Side-chain replacements in an antibody against an archaeal transcription elongation factor

The target, an archaeal transcription elongation factor or one domain of it: MGRKRRKIIKRTPRPFPKVFSCPLCGATAVRVVHEKKSETATVTCGNCNASAEIPWYPAYSEVDVYTKWYDIVTRGEKPVEAGQG

The starting antibody Fv: VH: DVQLQESGPSLVKPSQTLSLTCSVTGDSVSKGLWSWIRKFPGNRLEYMGYVLYYGSAKYNPSLKSRISITRDTSKNQYYLDLNSVTTEDTATYYCANGALAYWGQGTLVTVSA VL: DIVLTQSPATLSVTPGNSVSLSCRASQSVDQFLHWYQQKSHESPRLLIKYASELESGIPSRFRGRGRGTRFRLSINSVETEDFGMYFCQQSFLSPTTFGGGTKLEIK

The site includes a loop running into a strand from G46 to S51, along with L24, R31, and the end of a helix around V73 and G76. Target residues have no prefix, while H: and L: mark the antibody's heavy and light chains, each numbered sequentially. The parent sequence is the best design so far. All structures and binding effects here are computed rather than measured, and may be mistaken.

1. Is the H:L52I/H:Y59L/H:G98L/L:L93K variant the better binder? Prediction: no, far worse. In the parent, H:L52 of CDR-H2 rests on L24 and the backbone of H:G98 in CDR-H3 hydrogen-bonds to N49, while H:Y59 and L:L93 make little or no contact. The variant has no reliable placement. Leucine may crowd the space glycine leaves, though any of the four replacements could be responsible.

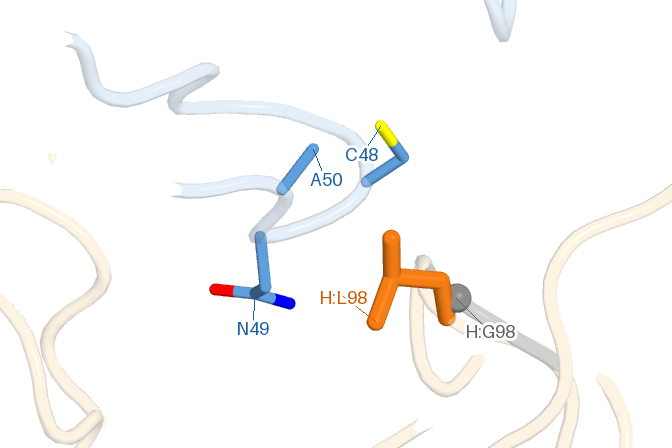
H:G98L overlaid on the parent pose near C48, N49 and A50, with the old side chain gray, the new one orange and target residues blue. These views use one predicted model apiece and draw its polar contacts as dashes; some don't hold up in repeat predictions, and the text doesn't count them.

2. If I introduce H:Y50F/H:S56H/L:Q89D/L:L93Y, does binding go down? Prediction: yes, it drops sharply. H:Y50 in CDR-H2 lies against A50 and hydrogen-bonds to the S51 backbone, and the other three only graze the target. Phenylalanine lacks tyrosine's hydroxyl, and aspartate puts a charge near N49. Either might explain why no dependable pose emerges.

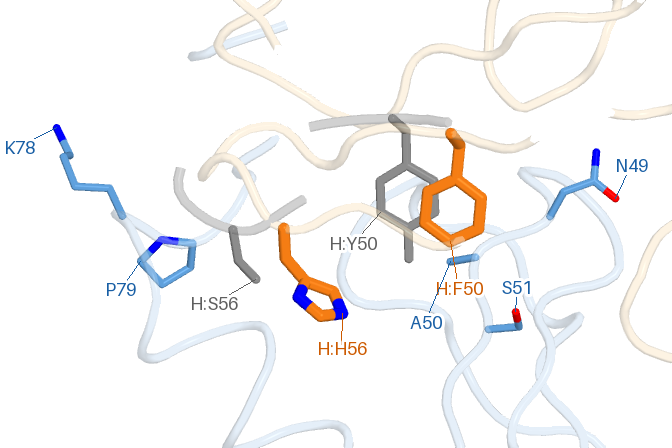
H:Y50F and H:S56H near A50, S51 and P79.

3. What's the verdict on H:Y54I? Prediction: unfavourable, with weaker binding. This CDR-H2 tyrosine covers V73 and G76, whereas isoleucine keeps no steady contact and the pose shifts. A flat ring probably suits this helix end better than a branched side chain.

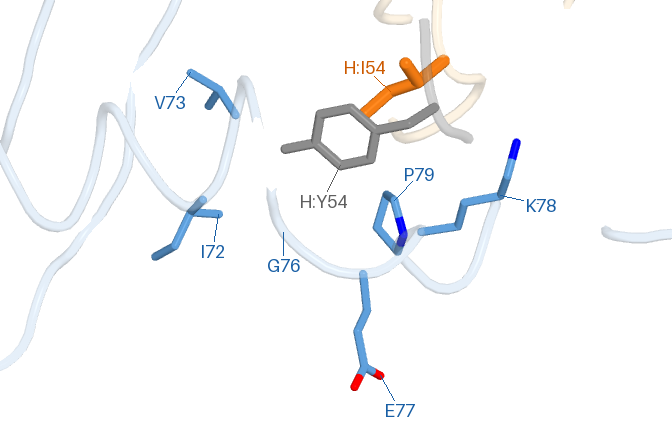
H:Y54I near V73, G76 and E77.

4. Does H:L33I/H:Y50M/H:S56D/H:G98M make a better binder? Prediction: no, a much worse one. H:L33 in CDR-H1 sits against C48 and A50, so together with H:Y50 and H:G98, three contacts along one stretch are altered at once. Methionine removes a hydroxyl at one position and adds bulk at the other. The variant cannot be placed with confidence, leaving the cause open.

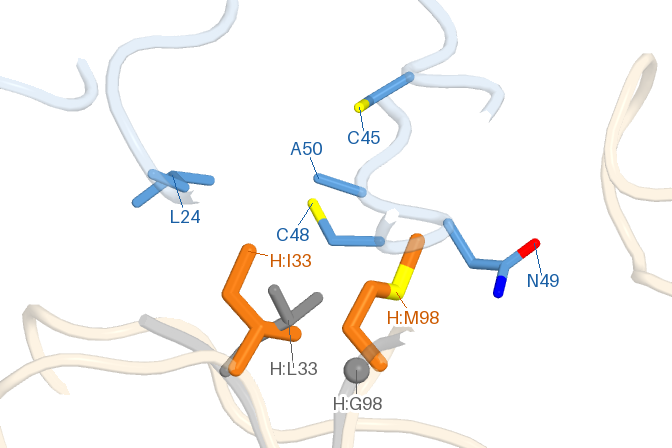
H:L33I and H:G98M overlaid on the parent pose near C48, N49 and A50.

5. If I make H:Y54T/H:A99T/L:S91Y/L:F92T, does binding fall? Prediction: yes, steeply. In CDR-L3, L:S91 hydrogen-bonds to the G46 backbone and L:F92 leans on R31, while H:A99 in CDR-H3 meets N47. The variant loses two contacting rings and adds one where a small serine sits close to the target, plausibly spoiling the fit. No convincing pose is found.

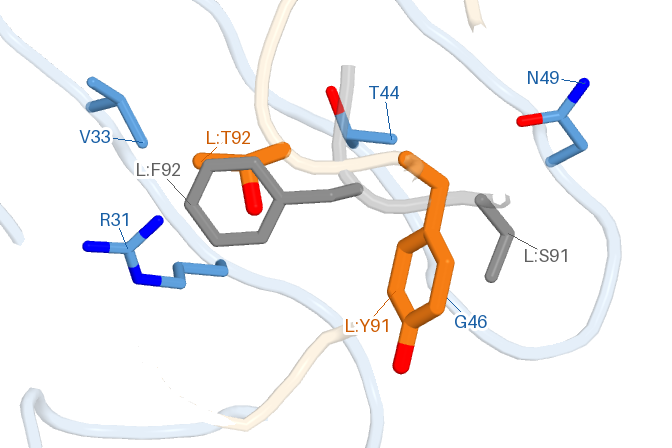
L:S91Y and L:F92T near R31, G46 and N49.

6. How does L:S91G fare? Prediction: favourably, as binding improves. Glycine gives up serine's hydrogen bond to G46 and only brushes the area, but L:K49 now hydrogen-bonds to N47 and L:Q89 to N49. Removing the side chain may let the light chain settle against this loop. This variant becomes the parent sequence.

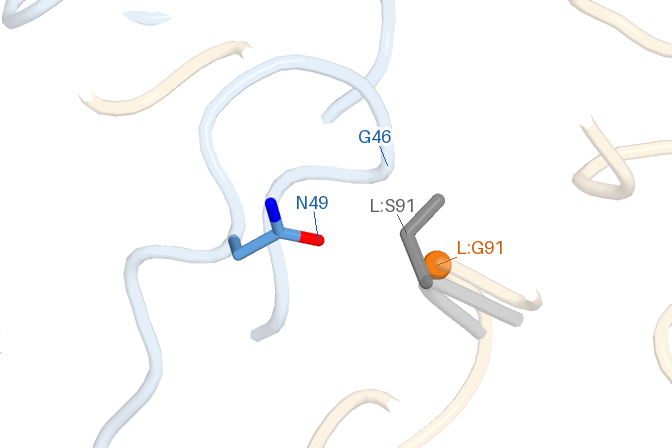
L:S91G near G46 and N49.

7. Is H:Y53L an improvement? Prediction: no, it is far worse. H:Y53 in CDR-H2 spans two parts of the target, touching L24 and hydrogen-bonding to the V73 backbone. Leucine is shorter and has no side-chain donor, which may be why this one replacement leaves the pose uncertain.

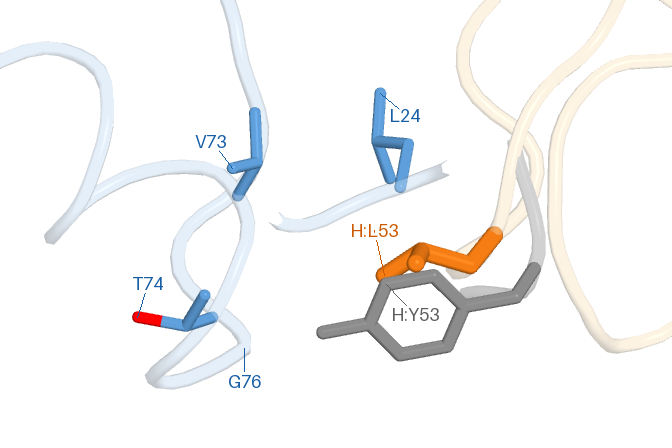
H:Y53L near L24, V73 and T74.

8. With H:L33V/H:Y53N/H:Y54D/L:D30E, does binding go down? Prediction: yes, it drops. H:V33 keeps C48 and trades A50 for L24, and the longer L:E30 in CDR-L1 reaches R31. However, H:N53 only skims L24 and V73, and H:D54 loses steady contact. Small polar side chains seem poor substitutes for the two rings.

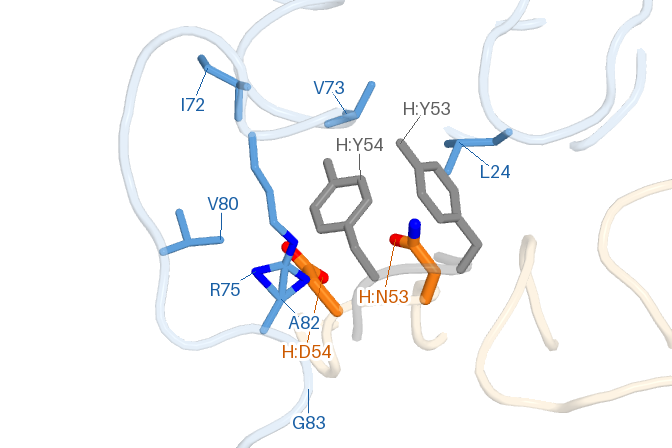
H:Y53N and H:Y54D near L24, I72 and V73.

9. What's the verdict on H:G55P? Prediction: unfavourable, with binding weakened. This CDR-H2 glycine has no steady contact, and proline just grazes I72 and V73. H:L33 picks up L24, but H:L52 and H:Y53 both lose it, and the H:Y53 bond to V73 disappears. Proline's rigid backbone probably reshapes the loop.

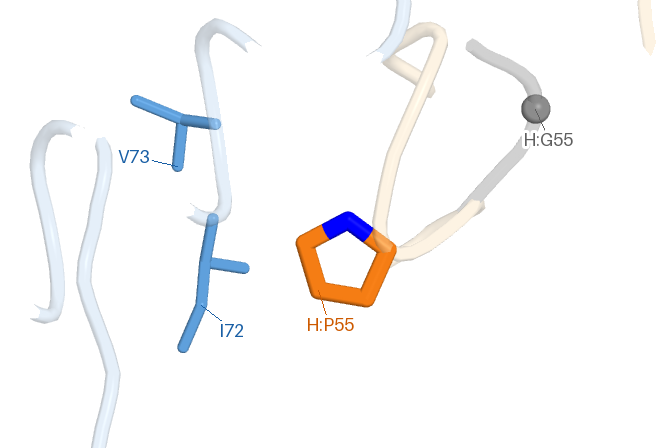
H:G55P near I72 and V73, with the parent overlaid on the variant's pose.

10. Is the H:Y54H variant the better binder? Prediction: no, worse. In this parent, tyrosine lies across V73, G76 and E77, while histidine makes only glancing contact with I72 and V73. Being aromatic is apparently not enough when the ring is smaller and more polar.

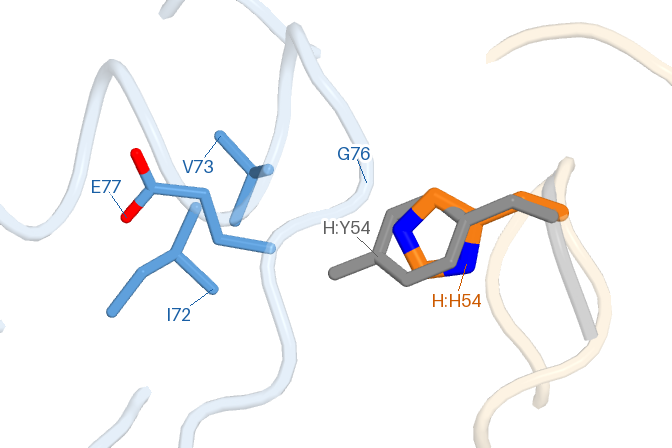
H:Y54H near I72, V73, G76 and E77.

11. If I introduce H:Y54N/H:G98L/L:Y50L/L:L93Y, does binding suffer? Prediction: yes, severely. H:N54 retains only a trace of contact with E77, H:L98 loses the bond to N49, and L:L50 in CDR-L2 loses tyrosine's light contacts. L:Y93 grazes R31 and H:A99 gains C48, but the L:K49 and L:Q89 hydrogen bonds vanish. Loosening both the helix end and the asparagine loop probably accounts for the drop.

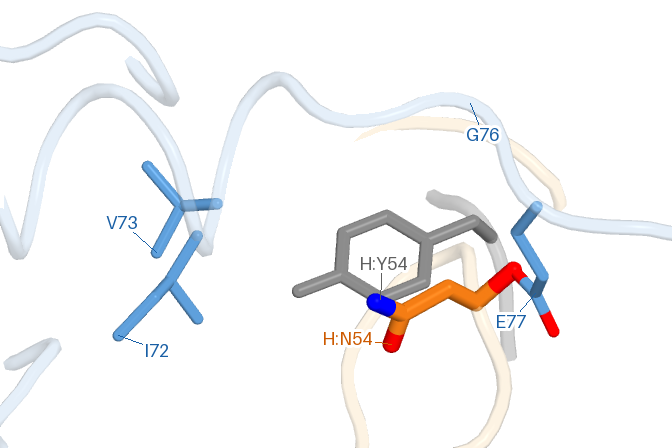
H:Y54N near V73, G76 and E77.

12. How does H:A99T/L:D30M/L:F32Q/L:K49Y fare? Prediction: unfavourably, with much weaker binding. In the parent, L:F32 of CDR-L1 covers A29, R31 and G46, the framework residue L:K49 hydrogen-bonds to N47, and H:A99 touches N47 too. Swapping the ring for a polar amide while changing both N47 partners may be too disruptive, and no trustworthy pose results.

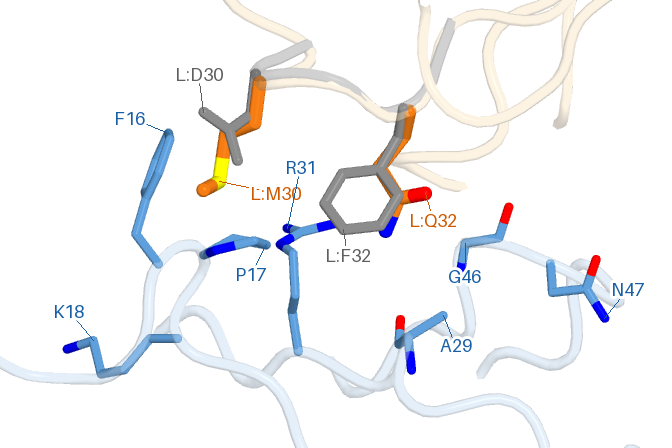
L:F32Q and L:D30M overlaid on the parent pose near P17, A29, R31 and G46.

13. Does H:G32R give a better binder? Prediction: no, a far worse one. At this CDR-H1 position, glycine and arginine alike only brush L24, and L:S94 even gains a hydrogen bond to S51. The contacts do not explain the loss, although the loop may depend on glycine's flexibility.

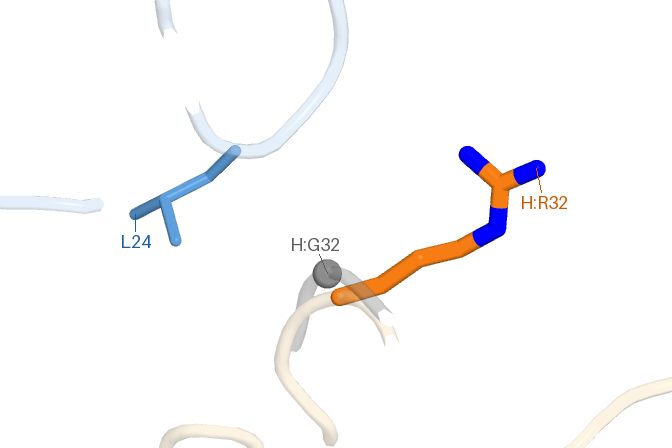
H:G32R near L24.

14. If I make H:Y54D/H:G98V/H:L100Y/L:L93F, does binding go down? Prediction: yes, by a wide margin. Aspartate replaces the ring beside the acidic E77, and valine adds bulk where glycine's backbone meets N49. Both look like poor matches, while H:L100 and L:L93 have only marginal contacts to lose. Without a reliable pose, their effects cannot be separated.

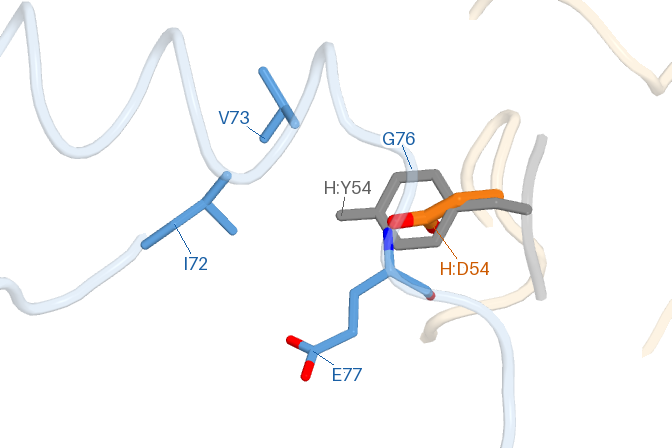
H:Y54D overlaid on the parent pose near V73, G76 and E77.

15. What's the verdict on L:Q31K? Prediction: favourable, with improved binding. Neither glutamine nor lysine at this CDR-L1 position touches the target steadily, so the contacts offer no explanation. The replacement is carried into the parent sequence.

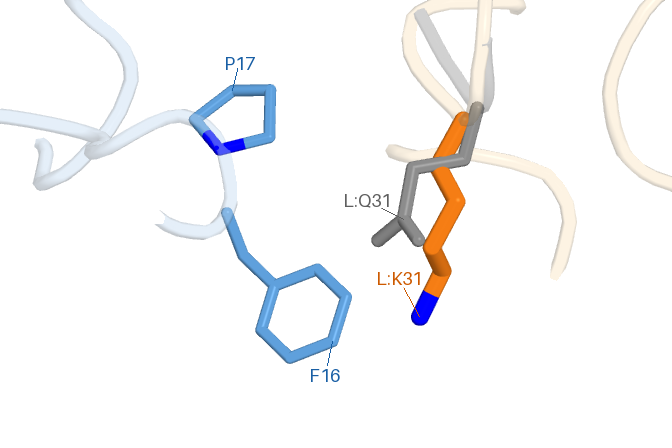
L:Q31K with F16 and P17.

16. Is the H:Y53W/H:Y54F/H:A99S/L:Y50L variant the better binder? Prediction: yes, better. H:W53 leaves L24 and gives up a bond to T74, but keeps the V73 backbone bond and spreads over T74, R75 and G76. H:F54 covers V73, G76 and E77 without a hydroxyl. H:S99 and L:L50 make only faint contact, and the hydrogen bonds from H:G98 and L:K49 are lost. Broader ring packing at the helix end may outweigh those losses, though no replacement is tested alone. All four enter the parent sequence.

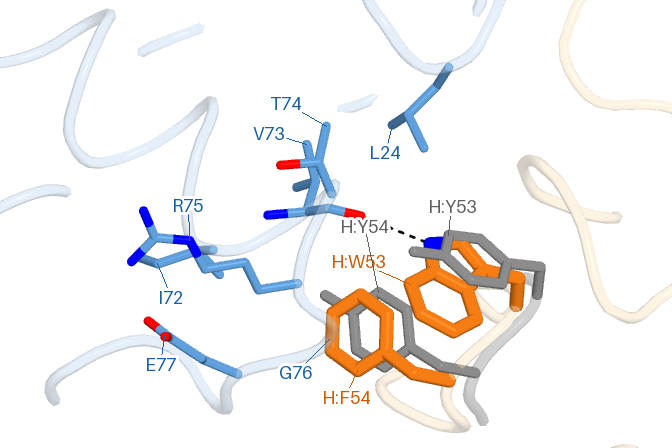
H:Y53W and H:Y54F near V73, T74, R75, G76 and E77.

17. If I introduce H:L33Q/H:W53Y/H:F54Y/L:L50Y, does binding fall? Prediction: yes, it drops sharply. H:Q33 hydrogen-bonds to the C48 backbone but loses leucine's contact with L24. The restored tyrosines reach L24 and A29 yet cover less of the helix end, and H:K58 no longer rests on S51. Hydrogen bonds from H:G98 and L:K49 return, so extra polar contacts need not mean stronger predicted binding. The polar glutamine and the reduced ring coverage could both contribute.

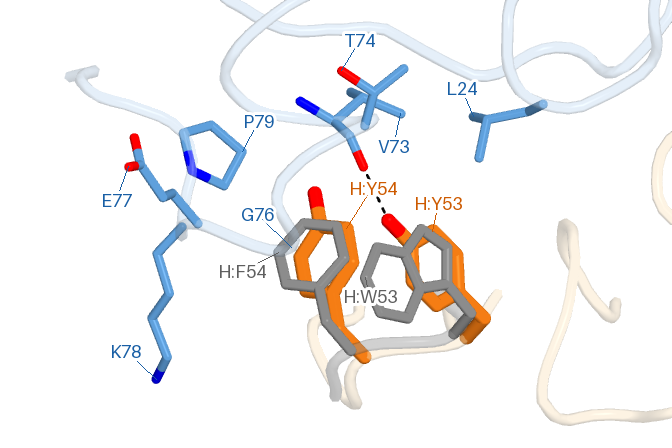
H:W53Y and H:F54Y near L24, V73, G76 and E77.

The best design overall is variant 16, which carries H:Y53W/H:Y54F/H:A99S/L:Q31K/L:Y50L/L:S91G. It has a confidently modelled interface and is predicted to bind far better than the starting antibody.

Its sequence: VH: DVQLQESGPSLVKPSQTLSLTCSVTGDSVSKGLWSWIRKFPGNRLEYMGYVLWFGSAKYNPSLKSRISITRDTSKNQYYLDLNSVTTEDTATYYCANGSLAYWGQGTLVTVSA VL: DIVLTQSPATLSVTPGNSVSLSCRASQSVDKFLHWYQQKSHESPRLLIKLASELESGIPSRFRGRGRGTRFRLSINSVETEDFGMYFCQQGFLSPTTFGGGTKLEIK

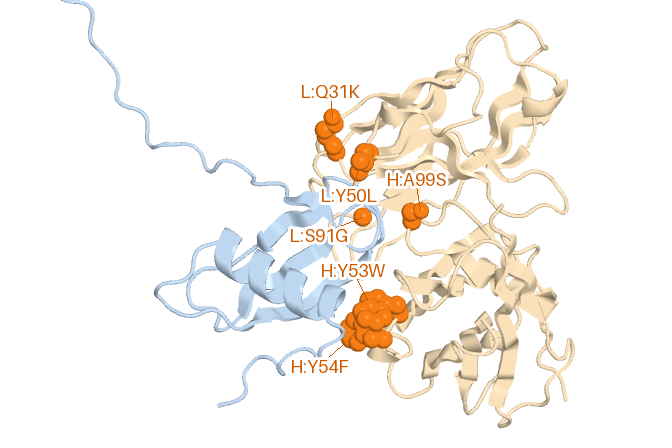
The whole final complex, with the target pale blue, the binder pale orange and side chains that differ from the start as orange spheres.

For this target, the predictions favour large aromatic side chains against the helix end from V73 to E77. H:53 does best with a ring that can also donate a hydrogen bond to the V73 backbone, as tryptophan and tyrosine can, and H:54 with phenylalanine or tyrosine. The best design holds L24, C48 and A50 with the nonpolar H:L33 and H:L52, and S51 with hydrogen bonds from H:Y50 and H:K58. In the light chain, L:F32 and L:F92 lie against R31, L:H34 bonds to the G46 backbone and L:T96 meets N49. Glycine is preferred to serine at L:91, and lysine to glutamine at L:31.

The predictions argue against aliphatic or small polar residues at H:53 and H:54, proline at H:55 and arginine at H:32. Bulk at H:98 also looks risky, though it is only tried alongside other replacements. Close ring packing and well-placed glycines appear to matter more here than adding hydrogen bonds.